# Mutating a nanobody against a VapC family toxin

The target is a type II toxin-antitoxin system VapC family toxin from unclassified Geothrix.

Target sequence: MKRFLLDSNVCIACLRRKPWALKALAGVSRASVAVSPLTVGELVIGAHLSEDPNRELSKVEEFLRPIQVLPFGREEAYQWAALDAQLRRLGNRIETEDAMIAATALAHEMILVTGNTKHFNRVKGLKVVDWEHHPPKGGSGS

Starting nanobody, numbered sequentially along the chain: EVQLVESGGGLVQAGGSLRLSCVASGINVLIHRLAWYRQPPGNERDWVATIFAGRTDYADSVKGRFTVSRDNAKNTLYLQMNSLEPEDTATYYCWDRFDQIWGQGTLVTVSS

Here is the predicted structure of the unmutated complex.
Amino acid sequence: MKRFLLDSNVCIACLRRKPWALKALAGVSRASVAVSPLTVGELVIGAHLSEDPNRELSKVEEFLRPIQVLPFGREEAYQWAALDAQLRRLGNRIETEDAMIAATALAHEMILVTGNTKHFNRVKGLKVVDWEHHPPKGGSGS
Amino acid sequence: EVQLVESGGGLVQAGGSLRLSCVASGINVLIHRLAWYRQPPGNERDWVATIFAGRTDYADSVKGRFTVSRDNAKNTLYLQMNSLEPEDTATYYCWDRFDQIWGQGTLVTVSS
Repeated sequence: MKRFLLDSNVCIACLRRKPWALKALAGVSRASVAVSPLTVGELVIGAHLSEDPNRELSKVEEFLRPIQVLPFGREEAYQWAALDAQLRRLGNRIETEDAMIAATALAHEMILVTGNTKHFNRVKGLKVVDWEHHPPKGGSGS
Repeated sequence: EVQLVESGGGLVQAGGSLRLSCVASGINVLIHRLAWYRQPPGNERDWVATIFAGRTDYADSVKGRFTVSRDNAKNTLYLQMNSLEPEDTATYYCWDRFDQIWGQGTLVTVSS
């Protein structure tokens, strides 16, 4: 079973009720979908900085309720450090939070779902999909 | 509709300074994770700097010379570029990571 790690842009598209995001998420099992704590933090920061933090936090919590939050512990940290060092040696450094999200996907052998495919394609061994332009095929042949 | 419009590019002598602006509409620059990228002639886009929730991060090649900032009242992202080198010649793009939206770019040319 394919498992998917959602990047912040996908989660935000869902919270904004973008049709492509809602359709894509409906096309996969919720048991196959997770987020990193970095993504959770990004969503919650946005809520705290909004004009109505309590309402926005409620929306974020409702969205996250059926979604597994993966850990960022020792294994993920070792993956992140190795990844960041490798990218730096190649002159291809990506932003720290993105590297941490990529490391989480690698550690858990998940497909990263993001609109930033070119950005993440620099990460060796990482599988990346852009659900906006390549939606999951819920009923066709799979 | 989310739009990002860059400005402030131009021709500058090596060692000089420029300030780029990115005016946003349809988003709140305080909340969004925003970045500058640059594309040197004939090359791919490279990450330059990011700002999110008051935190900043920089590519190694620009650290100490470039400063990213924002003005929430003007809904504008800035890139202050100091000690410019010919290798900084590129089209500079502002990018909203959350909405996956790019600006049109502004050209910076650094002459030696």

Every structure and outcome here expresses a computer model's view of the interface; none comes from a laboratory measurement.

## Step 1: Y58->A

The binder's Y58, in CDR2, hydrogen-bonds through its backbone to target R93. What happens when Y58->A removes the aromatic ring?

Prediction: The design ranks about the same, and the parent sequence stays. A58 only grazes R93, and neighboring binder D57 loses its hydrogen bonds to target T96. The ring appears dispensable, though the contacts do not explain why these losses cost so little.

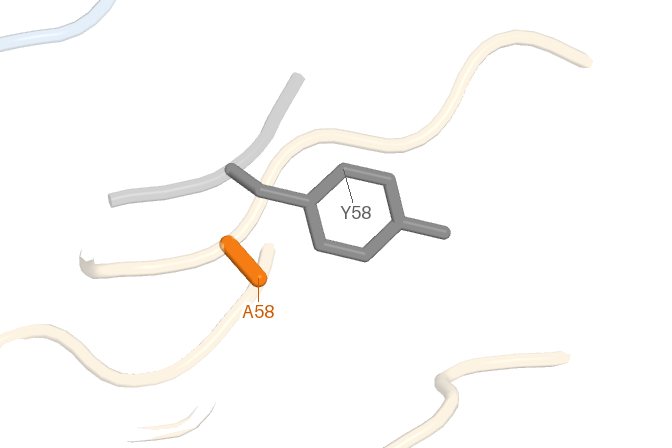
Binder mutation Y58->A, with the old side chain gray and the new one orange; target residues, blue in these close-ups, are too distant to appear here. These views use one predicted model apiece and draw its polar contacts as dashes; the discussion ignores those that don't recur across predictions.

## Step 2: F98->L

In CDR3, binder F98 rests against target S8, I12 and E42. Leucine is also hydrophobic, but smaller and not aromatic. How does F98->L fare?

Prediction: Predicted affinity is far lower, and the model finds no reliable binding mode. This patch probably needs a broad, flat side chain to cover it. The parent keeps F98.

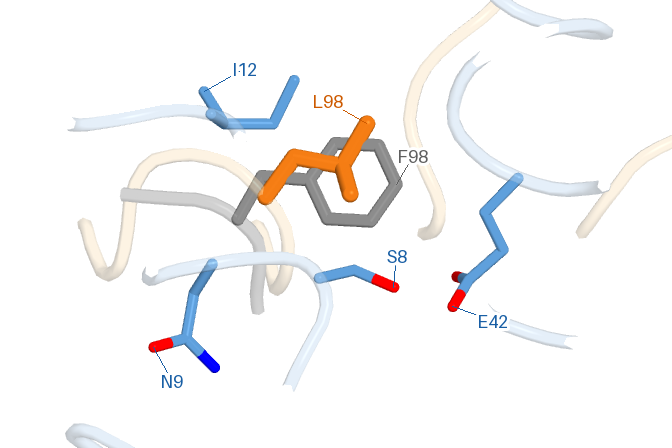
Binder mutation F98->L beside target S8, N9, I12 and E42.

## Step 3: Y58->R

Binder Y58 holds target R93 by a backbone hydrogen bond. What does a positive charge, Y58->R, do here?

Prediction: The ranking is essentially unchanged, so the parent stands. R58 makes the same backbone bond, which suggests that its charge plays little part at the interface.

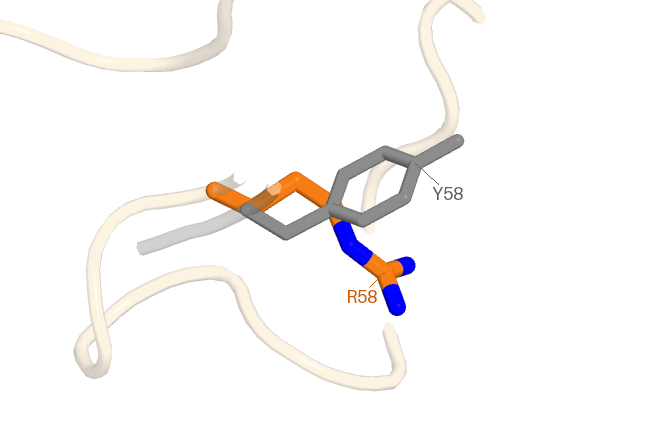
Binder mutation Y58->R, with no target residue near enough to draw.

## Step 4: Y58->W

Y58->W puts a larger ring on the binder residue whose backbone meets target R93. Does size matter at this position?

Prediction: The predicted effect is neutral, and Y58 stays. W58 preserves the backbone bond and adds nothing, as expected if the side chain points away from the target.

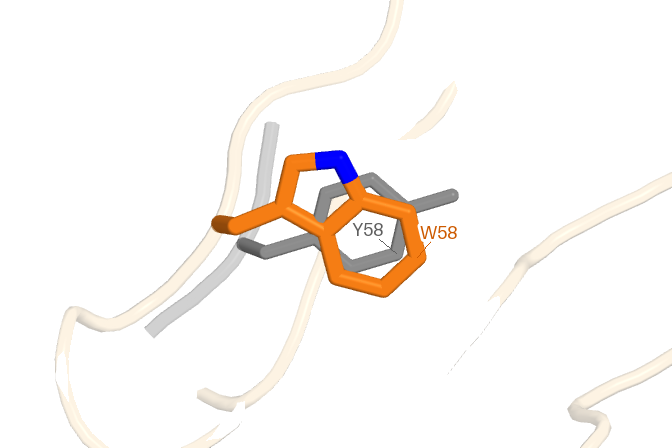
Binder mutation Y58->W, with no target residue in drawing range.

## Step 5: H32->R

Binder H32, in CDR1, hydrogen-bonds to target R16. What follows from H32->R?

Prediction: The design ranks far worse, with no dependable placement on the target, and is dropped. Histidine can accept a hydrogen bond from arginine. A second arginine cannot, and it probably repels R16 as well.

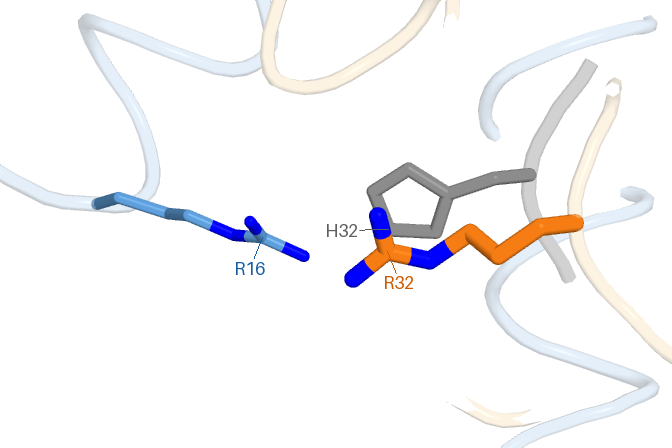
Binder mutation H32->R next to target R16.

## Step 6: Q100->G

Binder Q100, in CDR3, lies against target N9 and G115 and hydrogen-bonds to the backbone of N116. What is the effect of removing its side chain with Q100->G?

Prediction: The predicted effect is negative, and the modelled complex becomes uncertain. Glycine offers no side chain for these contacts and may also loosen the loop. Q100 is retained.

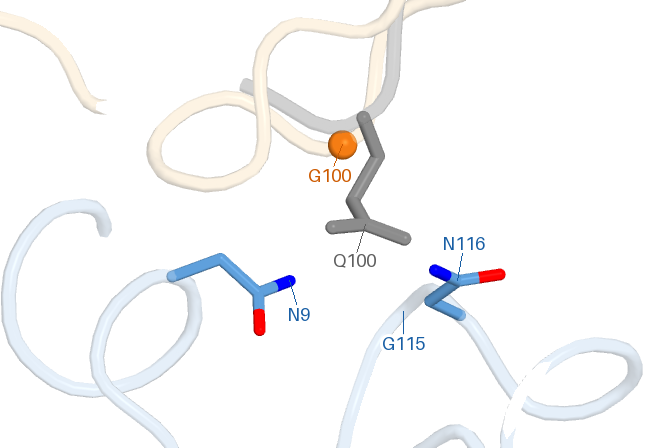
Binder mutation Q100->G near target N9, G115 and N116.

## Step 7: D57->E

Binder D57, in CDR2, forms a salt bridge with target R93 and hydrogen-bonds to the side chain and backbone of T96. D57->E keeps the charge and adds a methylene group. What does that length do?

Prediction: This design ranks better and becomes the parent sequence. E57 keeps those interactions and also leans on target E95, despite their like charges. Elsewhere, binder D60 gains a salt bridge with R93, and binder Y37 settles against target H119. The longer reach plausibly lets the acid fit this target loop more comfortably.

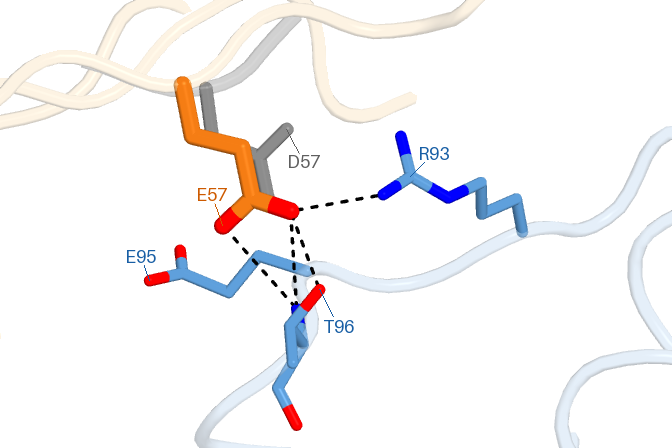
Binder mutation D57->E with target R93, E95 and T96.

## Step 8: A59->H and W95->L

Binder A59, in CDR2, only brushes target R93, while binder W95, in CDR3, sits against target N116. What comes of making A59->H and W95->L together?

Prediction: Predicted affinity is higher, and both mutations enter the parent sequence. H59 lies along R93 and hydrogen-bonds to the backbone of target G91, whereas L95 has little contact with N116.

Binder R97 trades its salt bridge with target E42 for one with E95. Binder R33 loses its packing against E95, and Q100 loses its bond to the N116 backbone. The new histidine contacts are a plausible source of the gain, but this step cannot separate the mutations.

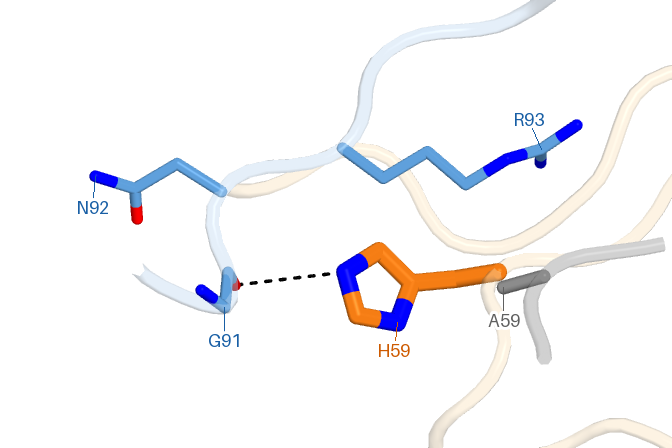
Binder mutation A59->H beside target G91, N92 and R93.

## Step 9: L34->M

Binder L34, in CDR1, has no persistent contact with the target. Does the more flexible side chain of L34->M make a difference?

Prediction: The design ranks level with the parent, which is kept. M34 also stays off the target, so this hydrophobic exchange probably leaves the interface undisturbed.

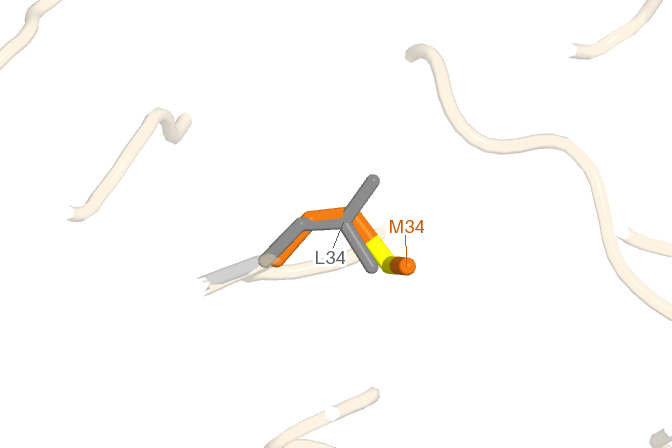
Binder mutation L34->M, with no target residue close enough to show.

## Step 10: E57->D

Binder E57 pairs with target R93, lies against E95 and T96, and hydrogen-bonds to T96. With H59 and L95 now present, how does E57->D compare?

Prediction: It ranks worse, so E57 remains. D57 keeps the salt bridge and hydrogen bonds, but loses the packing and sits near the like-charged target E97. Binder R33 also loses its salt bridge with E97. Glutamate is now favored in both backgrounds, suggesting that the placement of the charge matters.

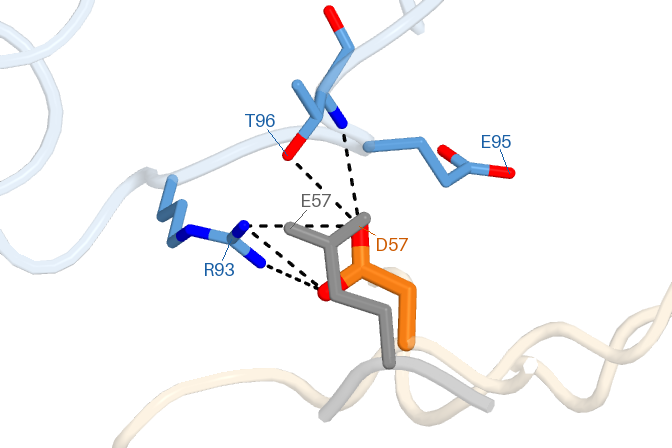
Binder mutation E57->D with target R93, E95 and T96.

## Step 11: Y58->N

In the current parent, binder Y58 still bonds through its backbone to target R93. What about a small polar residue, Y58->N?

Prediction: Predicted affinity holds steady, and the parent is unchanged. N58 scarcely reaches R93. Small, polar, charged and bulky replacements have all been neutral, so neither this side chain nor the backbone bond seems essential.

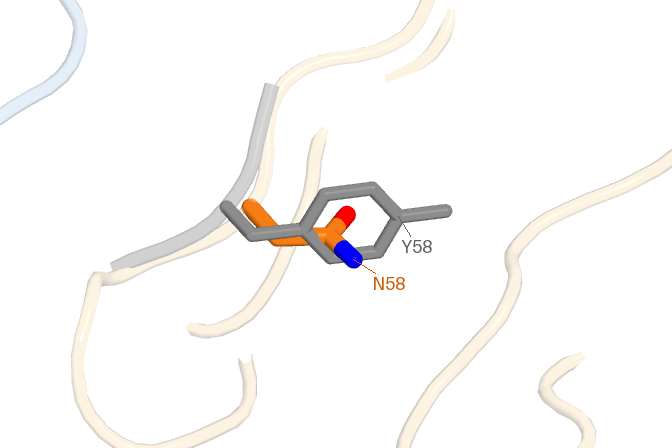
Binder mutation Y58->N, with no target residue near enough to appear.

## Step 12: A53->V

Binder A53, in CDR2, makes only glancing contact with target I45. What does a larger hydrophobic group, A53->V, bring?

Prediction: The predicted effect is negative, and A53 stays. V53 does pack against target L49, so the contacts alone do not explain the loss. Its branched side chain may strain the CDR2 turn or shift its neighbors.

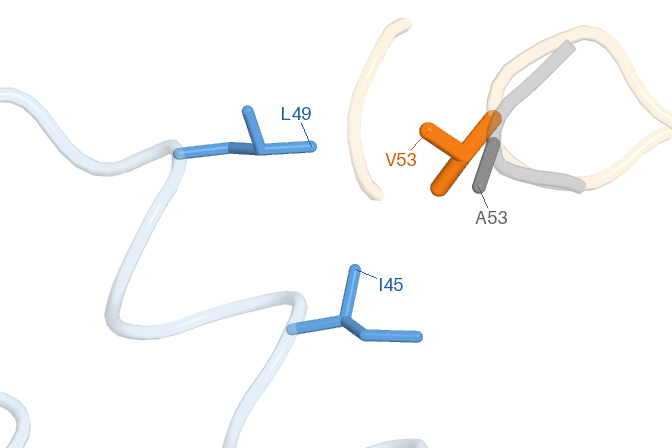
Binder mutation A53->V near target I45 and L49.

## Step 13: I31->Y and T50->I

Binder I31, in CDR1, rests on target L49. Binder T50, in CDR2, both touches and hydrogen-bonds to target E95. How does the combination of I31->Y and T50->I rank?

Prediction: It ranks far worse and yields no trustworthy model of the complex, so neither mutation is kept. Tyrosine may crowd the helix bearing L49, and isoleucine lacks the hydroxyl that bonds to E95. Either or both could be responsible.

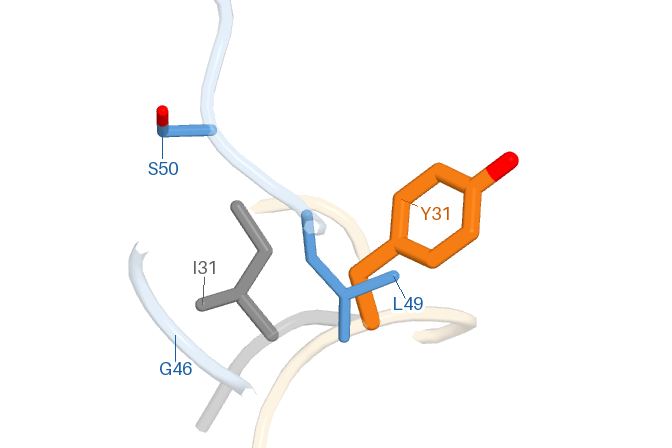
Binder mutation I31->Y near target G46, L49 and S50.

## Step 14: F98->W

Binder F98 still covers target S8, I12 and E42. What happens when F98->W enlarges its ring system?

Prediction: Predicted affinity is higher, and W98 joins the parent sequence. It packs against target I12 and G46 and hydrogen-bonds to E42, although the S8 contact goes and binder Q100 leaves target N9. Tryptophan offers a wider face than phenylalanine, plus an NH donor suited to a carboxylate. Together with the leucine result, this suggests a site that favors a large aromatic residue.

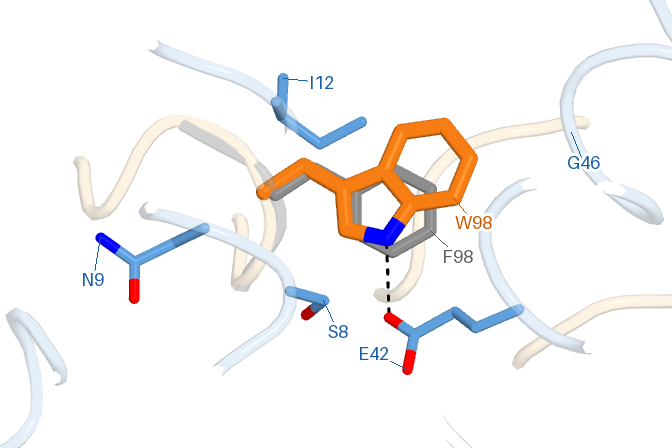
Binder mutation F98->W among target S8, N9, I12, E42 and G46.

## Step 15: H59->A and Q100->K

Binder H59 hydrogen-bonds to the target G91 backbone and lies along R93, while binder Q100 touches target G115 and N116. What is the net effect of H59->A and Q100->K?

Prediction: The design ranks worse, and the parent is retained. A59 loses the G91 bond and hardly meets R93. K100 keeps the G115 contact and forms salt bridges with target D130 and E132. Binder D60 gains a salt bridge with R93, while binder Y37 loses its hydrogen bond to N116.

Exposed salt bridges often contribute little and may not offset the lost histidine contacts, but neither mutation can be blamed alone.

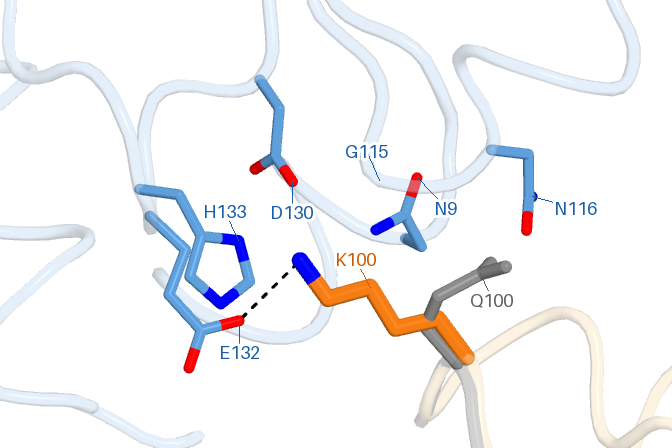
Binder mutation Q100->K with target N9, G115, N116, D130, E132 and H133.

## The best design and what the target wants

The best design comes from step 14 and carries D57->E, A59->H, W95->L and F98->W. It ranks far better than the starting nanobody, and its interface is predicted with confidence.

Final sequence: EVQLVESGGGLVQAGGSLRLSCVASGINVLIHRLAWYRQPPGNERDWVATIFAGRTEYHDSVKGRFTVSRDNAKNTLYLQMNSLEPEDTATYYCLDRWDQIWGQGTLVTVSS

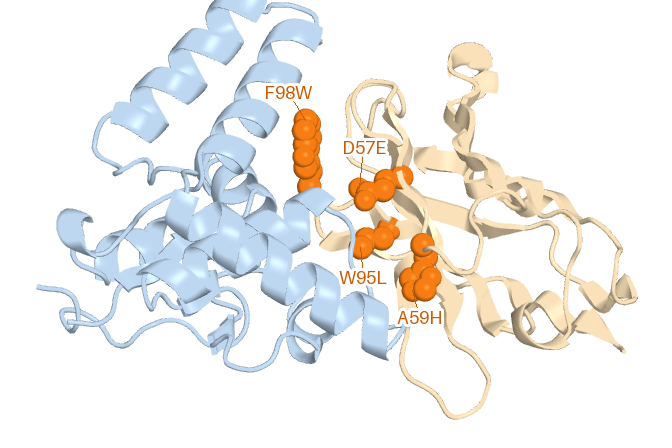
The whole final complex, with the target pale blue, the binder pale orange and the side chains that differ from the start as orange spheres.

The predictions favor a large aromatic residue at binder position 98, with tryptophan covering target I12 and G46 and bonding to E42. At position 57 they favor glutamate, which spans target R93 to T96. Histidine at 59, against target G91 and R93, is favored in combination with leucine at 95. Binder position 58 tolerates varied side chains, and position 34 accepts methionine.

Complementary charges surround these sites in the model, although the following pairings were not mutated. Binder R33 and R97 engage the target's acidic cluster of D7, E42, E95, E97 and D98. Binder D46, D60 and D99 meet target R122, R88 and R16, respectively. Binder Y37, W47 and F52, also untested, add aromatic contacts with target H119, the R93 to E95 loop, and I45.

The predictions argue against leucine at binder position 98, arginine at 32 near target R16, aspartate at 57, glycine at 100 and valine at 53. They also disfavor I31->Y paired with T50->I, and H59->A paired with Q100->K.